# Designing a minibinder against a Listeria DUF1642 protein

A phenylalanine on a target helix is the most distinctive residue of this site: side chains from three helices of the starting binder converge on its ring. The target is a DUF1642 domain-containing protein from Listeria, possibly one domain of it, and the binder has 81 residues.

Target sequence: MSSTNIHVVRANGNVEIYAEVKNSFAGAMKVWNSLNAKYDFRDNLFTEFKKTFSSFNKGVYEDFENVVLGSTFDNVIVKKEDIQLLIAAYEKYIDEFDGSNLGLQIEIFRQIENEADAIGIAWCQTSVCDDLWDFGYDEEKDELIPYNIYKGDDHWFLFDNILTKEEQA

Starting binder: SELEKDVDEFFEDVSKKKSKSQLRSFIKQFINSIDDEENLEEFRIVLKHMRKNYPEIYELVMSSLSDEAKEKYAEIIREAQ

Predicted complex (target, then binder):
């Protein structure tokens, strides 16, 4: 069973687990499959996912679809100032793809937006791989060292990197 | 084969241009969607090809896999060695 860890980015830069959402109806697998169906990418498994991935931010998808697909990628962060844009994209995705369960994530986004020291949202799919938002294990403290956005350079900001359809035209 | 051609097209372009995190996301979705023998055979082919031709990406994937995933696909991983 797959799940998505939703993380809060704290003002000190640490990326910390905030909530867990089960993927059967609410996570990245649902998003990728919905886009594959809408855009008729069906093929052998590797090829259809190659088409899904390669179409990101290339003028193929609607703006809200790029946002939601982008939020399924590793190392992506949505800044606090963009959370309302993220929520709007999720709401539109849910309306477009009737039966989507992304609404559970919207509630979590609202909670993080209300956190005084929150500066962003991050995601990690944990079904096949361990959570990636760390710098490794601290043997002395017997715990993972949280990834920190002021120390690491593997992260990227979703809304800094997505072009609208207007900008792509 | 067509599958191996698609794999080469994808990894050669991605490894030169994009962050390894986006690549990891793709591989997670591919592996997580394996639900029958045909998809499992695709995974076997992809993993062997990746081990041979894209060893840095292969190591990234292997180092990232959970213990559960390594156990579930132990035979296929062993075959790719």
């Amino acid at each position: 069973m797959s799940s998505t860890n939703i993380h809060v980015v704290r003002a000190n830069g640490n990326v910390e687990i905030y909530a867990e959402v089960k993927n059967s109806f609410a996570g990245a697998m649902k998003v990728w499959n919905s886009l594959n169906a809408k855009y008729d990418f069906r093929d052998n498994l590797f090829t259809e996912f190659k088409k899904t991935f390669s179409s990101f931010n290339k003028g193929v998808y609607e703006d809200f679809e790029n946002v939601v697909l982008g939020s399924t990628f590793d190392n992506v962060i949505v800044k606090k100032e963009d959370i309302q844009l993220l929520i709007a994209a999720y709401e539109k995705y849910i309306d477009e793809f009737d039966g989507s369960n992304l609404g559970l994530q919207i509630e979590i986004f609202r909670q993080i937006e209300n956190e005084a020291d929150a500066i962003g949202i991050a995601w990690c799919q944990t079904s096949v791989c361990d959570d990636l938002w760390d710098f490794g294990y601290d043997e002395e403290k017997d715990e993972l060292i949280p990834y920190n956005i002021y120390k690491g350079d593997d992260h990227w900001f979703l809304f800094d990197n997505i072009l609208t359809k207007e900008e792509q035209a | 084969s067509e599958l191996e051609k698609d794999v080469d097209e994808f990894f050669e372009d991605v490894s030169k241009k994009k962050s390894k995190s986006q690549l990891r996301s793709f591989i997670k979705q591919f592996i997580n969607s394996i639900d029958d023998e045909e998809n499992l055979e695709e995974f076997r082919i992809v993993l062997k090809h990746m081990r041979k031709n894209y060893p840095e990406i292969y190591e990234l994937v292997m180092s990232s896999l959970s213990d559960e995933a390594k156990e579930k696909y132990a035979e296929i991983i062993r075959e790719a060695q």

That phenylalanine is the target's Phe46. It shares a hydrophobic patch with Trp32, Leu45, Phe49 and Phe53, bordered by Lys50 and by loops carrying Asp74 and Val128. All structures and outcomes here are computed, and none has been checked by experiment. Substitutions always refer to the binder, and each candidate is compared with the current lead, initially the starting design.

## 1. Candidate V7I, F10D, Q22R

Together, V7I, F10D and Q22R are expected to hurt binding badly. In helix 1, Phe10 lies against target Phe46, Lys50 and Phe53, whereas Asp10 only grazes Ser54. Ile7 loses target Phe46, and Arg22 trades target Phe53 and Trp156 for Phe56. Replacing a ring with a short, charged group probably leaves the hydrophobic patch poorly covered.

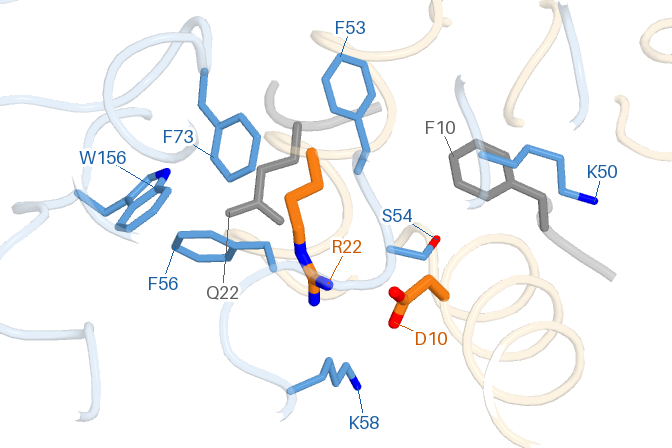
Q22R and F10D near target Lys50, Phe53, Phe56 and Trp156, with old side chains gray, new ones orange and target residues blue. Each close-up shows one of several predicted models, with close polar atoms joined by dashes; the text goes by what most predictions agree on, which may be fewer bonds.

## 2. Candidate S21K, R24N, E42Y

Combining S21K, R24N and E42Y is expected to hurt severely, and the binder has no reliable placement. In the lead, Ser21 and Arg24 of helix 2 hold target Asp74 through a backbone hydrogen bond and a salt bridge, respectively. Glu42, in helix 3, hydrogen-bonds to the backbone of target Leu45 and Phe46. Disturbing both polar anchors may be too much.

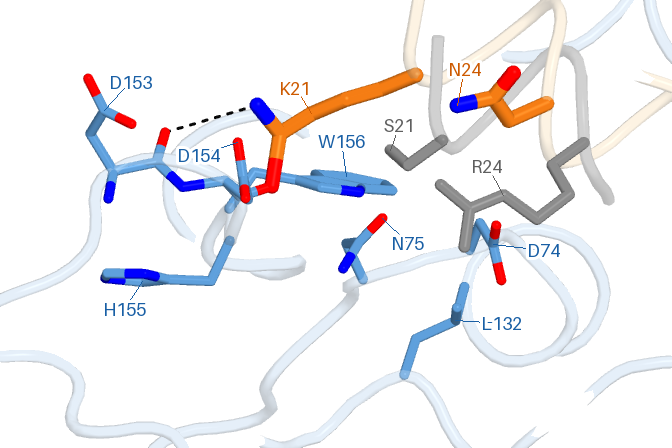
S21K and R24N near target Asp74, Asn75 and Trp156.

## 3. Candidate L3M, I34V

The pair L3M and I34V is expected to hurt. Leu3 rests on target Phe46, while the longer, more flexible Met3 meets Asn44 instead. Loop position 34 only brushes target Leu45 either way. Binder Asn32, Glu42 and Ser66 also lose hydrogen bonds, suggesting a wider loosening.

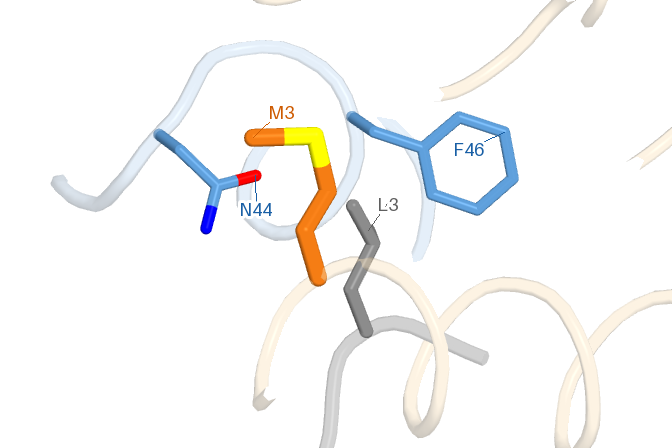
L3M beside target Asn44 and Phe46.

## 4. Candidate K18Y, I27F

K18Y with I27F is expected to help, and both are carried forward. Loop residue Lys18 has no lasting target contact, but Tyr18 settles against target Phe53, plausibly extending the aromatic packing. Position 27, in helix 2, makes no stable target contact before or after, so its share is unknown.

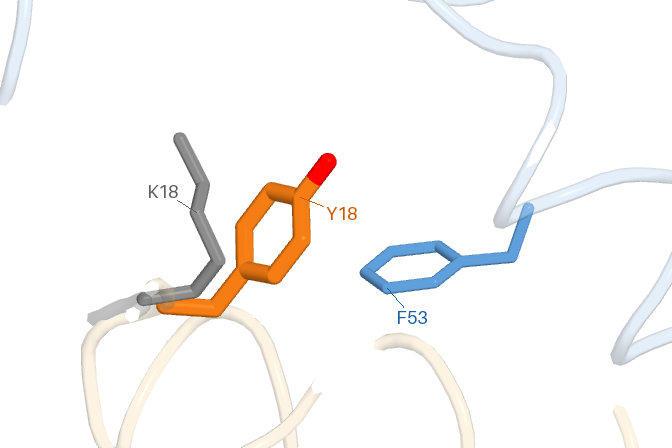
K18Y beside target Phe53.

## 5. Candidate D6E, N39S, Q81E

D6E, N39S and Q81E are expected to help as a set, and this becomes the current lead. Glu6 keeps the salt bridge to target Lys50 and gives up a hydrogen bond to Thr47, while its longer chain reaches Phe46. That added packing may contribute. Ser39 has less contact with target Leu45 than Asn39 does, and terminal position 81 stays clear of the interface.

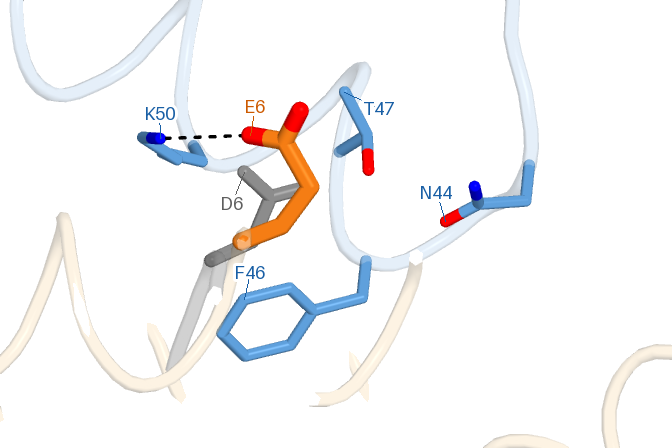
D6E near target Phe46, Thr47 and Lys50.

## 6. Candidate Q29N, S33A

Little change is expected from Q29N with S33A, so the lead stands. In helix 2, Asn29 still lies against target Trp32 and Phe49 but lacks the hydrogen bond from Gln29 to target Gln125. Ala33, like serine, fits against target Leu45 and Phe49. Both changes may be mild, or they may offset each other.

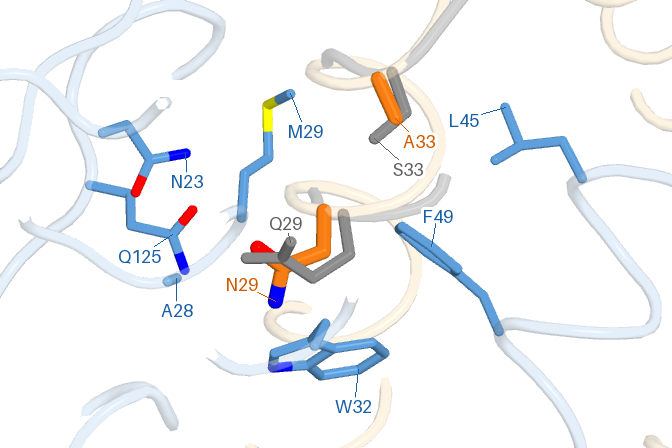
Q29N and S33A near target Trp32, Leu45, Phe49 and Gln125.

## 7. Candidate F10Y, F11W, S21L

F10Y, F11W and S21L are expected to hurt considerably. Tyr10 keeps target Lys50 but leaves Phe46 and Phe53 for Ser54, perhaps because its hydroxyl favors polar surroundings. Leu21 cannot make serine's hydrogen bond to target Asn75. Trp11, like Phe11, has no persistent target contact.

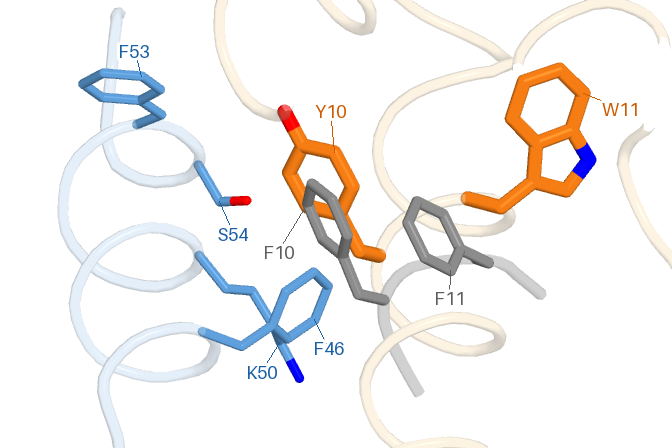
F10Y and F11W near target Phe46, Lys50, Phe53 and Ser54.

## 8. Candidate S25N, Q29I, E42D

With S25N, Q29I and E42D, the combination is expected to hurt. Asn25 shifts serine's hydrogen bond from the backbone of target Asp74 to that of Thr72, and Ile29 loses the bond to target Gln125. Asp42 keeps glutamate's charge but appears too short to reach the backbone of target Leu45 and Phe46.

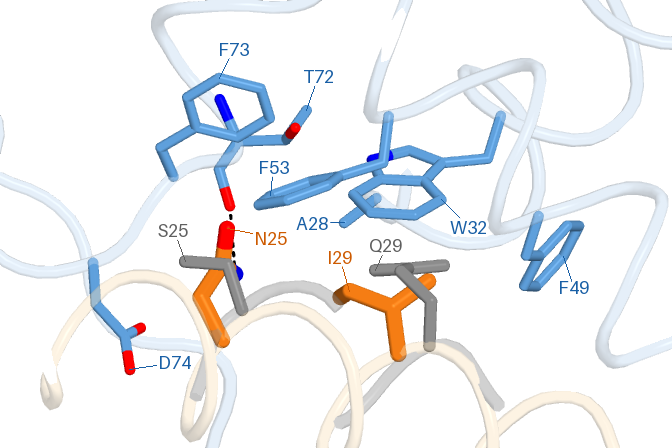
Q29I and S25N near target Trp32, Phe49, Thr72 and Asp74.

## 9. Candidate L3M, F26Y, I34V

Adding L3M, F26Y and I34V to the lead is expected to hurt greatly. Phe26, in helix 2, sits among target Phe46, Phe49, Lys50 and Phe53. Tyr26 keeps these neighbors and adds a hydrogen bond to the Phe46 backbone. Met3 touches target Asn44 and Phe46, and Val34 remains marginal. The loss exceeds that of candidate 3, hinting that burying a hydroxyl is costly, although the leads differ.

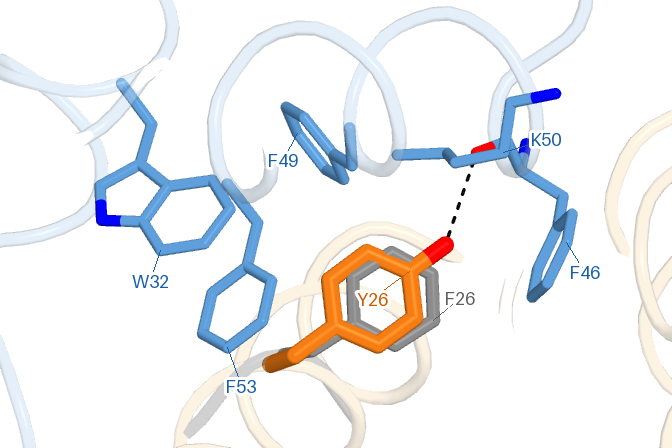
F26Y among target Trp32, Phe46, Phe49, Lys50 and Phe53.

## 10. Candidate F10Y, F26H, I34Y

F10Y, F26H and I34Y are likewise expected to hurt heavily. His26 retains phenylalanine's neighbors and hydrogen-bonds to the backbone of target Phe46 and Lys50. Tyr10 loses target Phe53, and Tyr34 loses the faint contact with Leu45. Again, new hydrogen bonds may not repay the cost of placing a polar ring in a hydrophobic pocket.

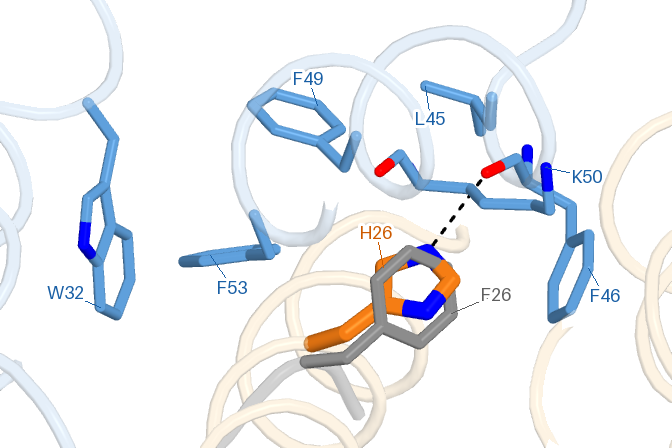
F26H among target Phe46, Phe49, Lys50 and Phe53.

## 11. Candidate E6D, F11W, E42Y

The trio E6D, F11W and E42Y is expected to hurt a great deal. Asp6 keeps the salt bridge to target Lys50 and regains the Thr47 hydrogen bond, while Trp11 stays off the interface. Tyr42 still touches target Asn44 and Leu45 but loses glutamate's backbone hydrogen bonds. That loss is a plausible cause, though tryptophan could also disturb the binder's fold.

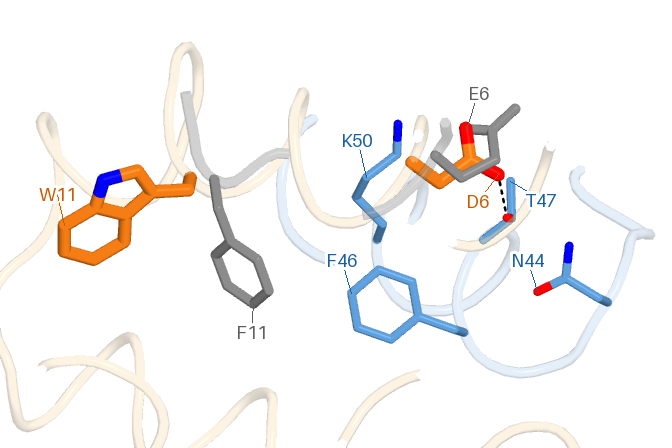
E6D and F11W near target Phe46, Thr47 and Lys50.

## 12. Candidate S21A, I31L, S33L

S21A, I31L and S33L are expected to hurt sharply. Ala21 lacks the hydroxyl that bonds to target Asn75, and Leu31 touches target Val128 as isoleucine does. Leu33 adds target Met29 to Leu45 and Phe49. The contacts do not readily explain so large a drop, but leucine may crowd a space that suits serine.

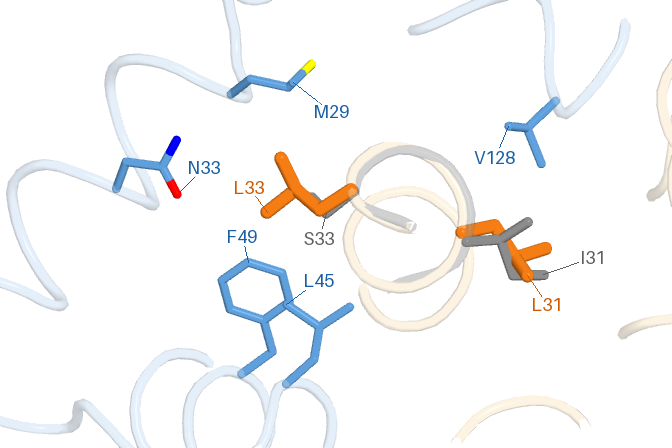
S33L and I31L near target Met29, Leu45, Phe49 and Val128.

## 13. Candidate S33E, E42L, V46Q

Taken together, S33E, E42L and V46Q are expected to hurt drastically, leaving no trustworthy model of the complex. In the lead, Ser33 faces target Leu45 and Phe49, and binder Val46 meets target Phe46. The substitutions put charged or polar groups at these hydrophobic contacts and remove the carboxylate that binds the target backbone, which probably mismatches the surfaces.

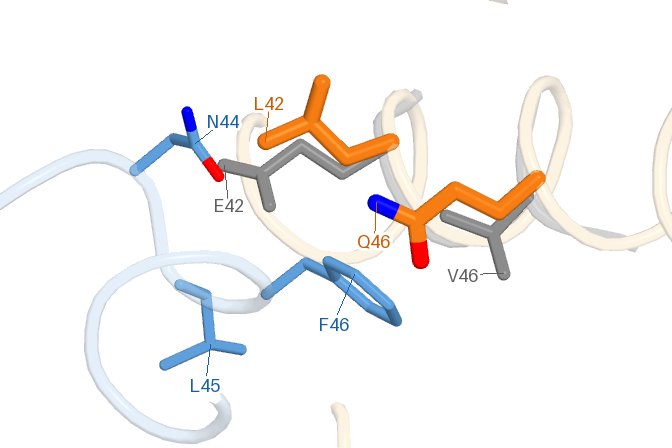
E42L and V46Q near target Asn44, Leu45 and Phe46, with the variant laid onto the earlier design's pose.

## 14. Candidate Y18F, S25F, S33Q

Y18F, S25F and S33Q are expected to hurt. Phe18 keeps target Phe53 but cannot hydrogen-bond to Ser54 as Tyr18 does. Phe25 spreads onto target Trp32 and Thr72 while losing the bond to the Asp74 backbone. Gln33 reaches target Met29 and hydrogen-bonds to target Asn33. The added contacts apparently do not compensate for the lost hydroxyls or extra bulk.

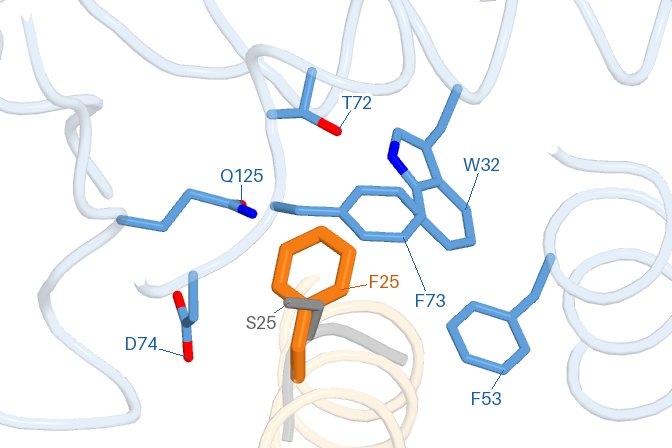
S25F near target Trp32, Thr72, Phe73 and Asp74.

## 15. Candidate L23I, S33A, I34V

L23I, S33A and I34V are expected to help, and all are carried forward. Their own contacts hardly change: Ile23 grazes target Phe53, Ala33 meets Leu45 and Phe49, and Val34 brushes Leu45. Nearby, binder Phe26 gains target Trp32 and Phe27 gains target Phe46, although Ser21 and Gln29 lose hydrogen bonds. Alanine favors helices and suits a nonpolar surface, so helix 2 may seat better, but no substitution is isolated.

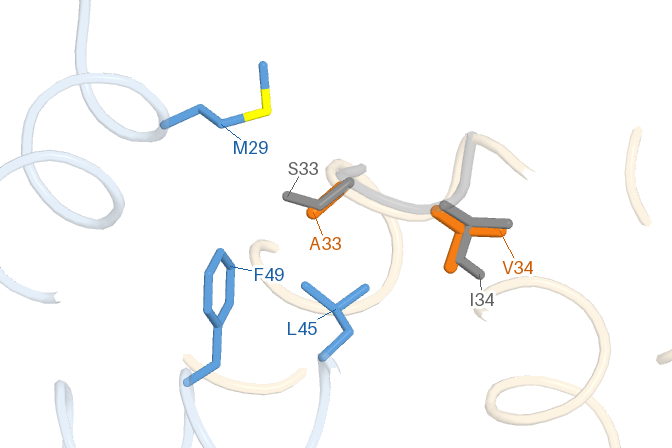
S33A and I34V near target Met29, Leu45 and Phe49.

## The best design

Candidate 15 is the best overall, with a confidently modelled interface and predicted binding far better than the start. It carries D6E, K18Y, L23I, I27F, S33A, I34V, N39S and Q81E.

Final binder: SELEKEVDEFFEDVSKKYSKSQIRSFFKQFINAVDDEESLEEFRIVLKHMRKNYPEIYELVMSSLSDEAKEKYAEIIREAE

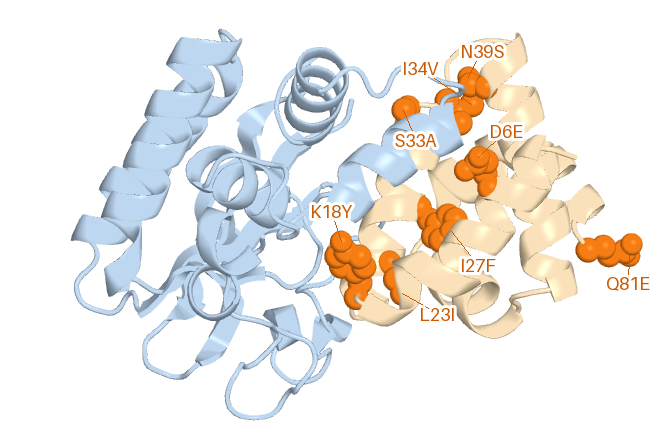
The whole final complex, with the target pale blue, the binder pale orange and side chains that differ from the start as orange spheres.

## What this target wants

The predictions favor nonpolar cover for the target's aromatic patch. Binder Phe10 and Phe26 are central, supported around target Phe46 by Leu3, Val7, Phe27, Phe30 and Val46. Tyr18 suits the edge, where its ring meets target Phe53 and its hydroxyl can find polar partners. Position 33 appears to need a small side chain, such as alanine.

Around this core, the favored designs place an acid at position 6 against target Lys50, Arg24 and Lys28 against target Asp74, and Glu42 within reach of the target backbone. They keep small serines at 21 and 25, while Ile31, Leu65 and Ala69 cover target Val128.

The predictions disfavor polar groups at 10 and 26, larger residues at 25 and 33, methionine at 3, tryptophan at 11, and replacement of Ser21 or Glu42. Because substitutions always come in groups, these preferences are inferences. Across them, additional contacts alone are a poor guide to predicted binding.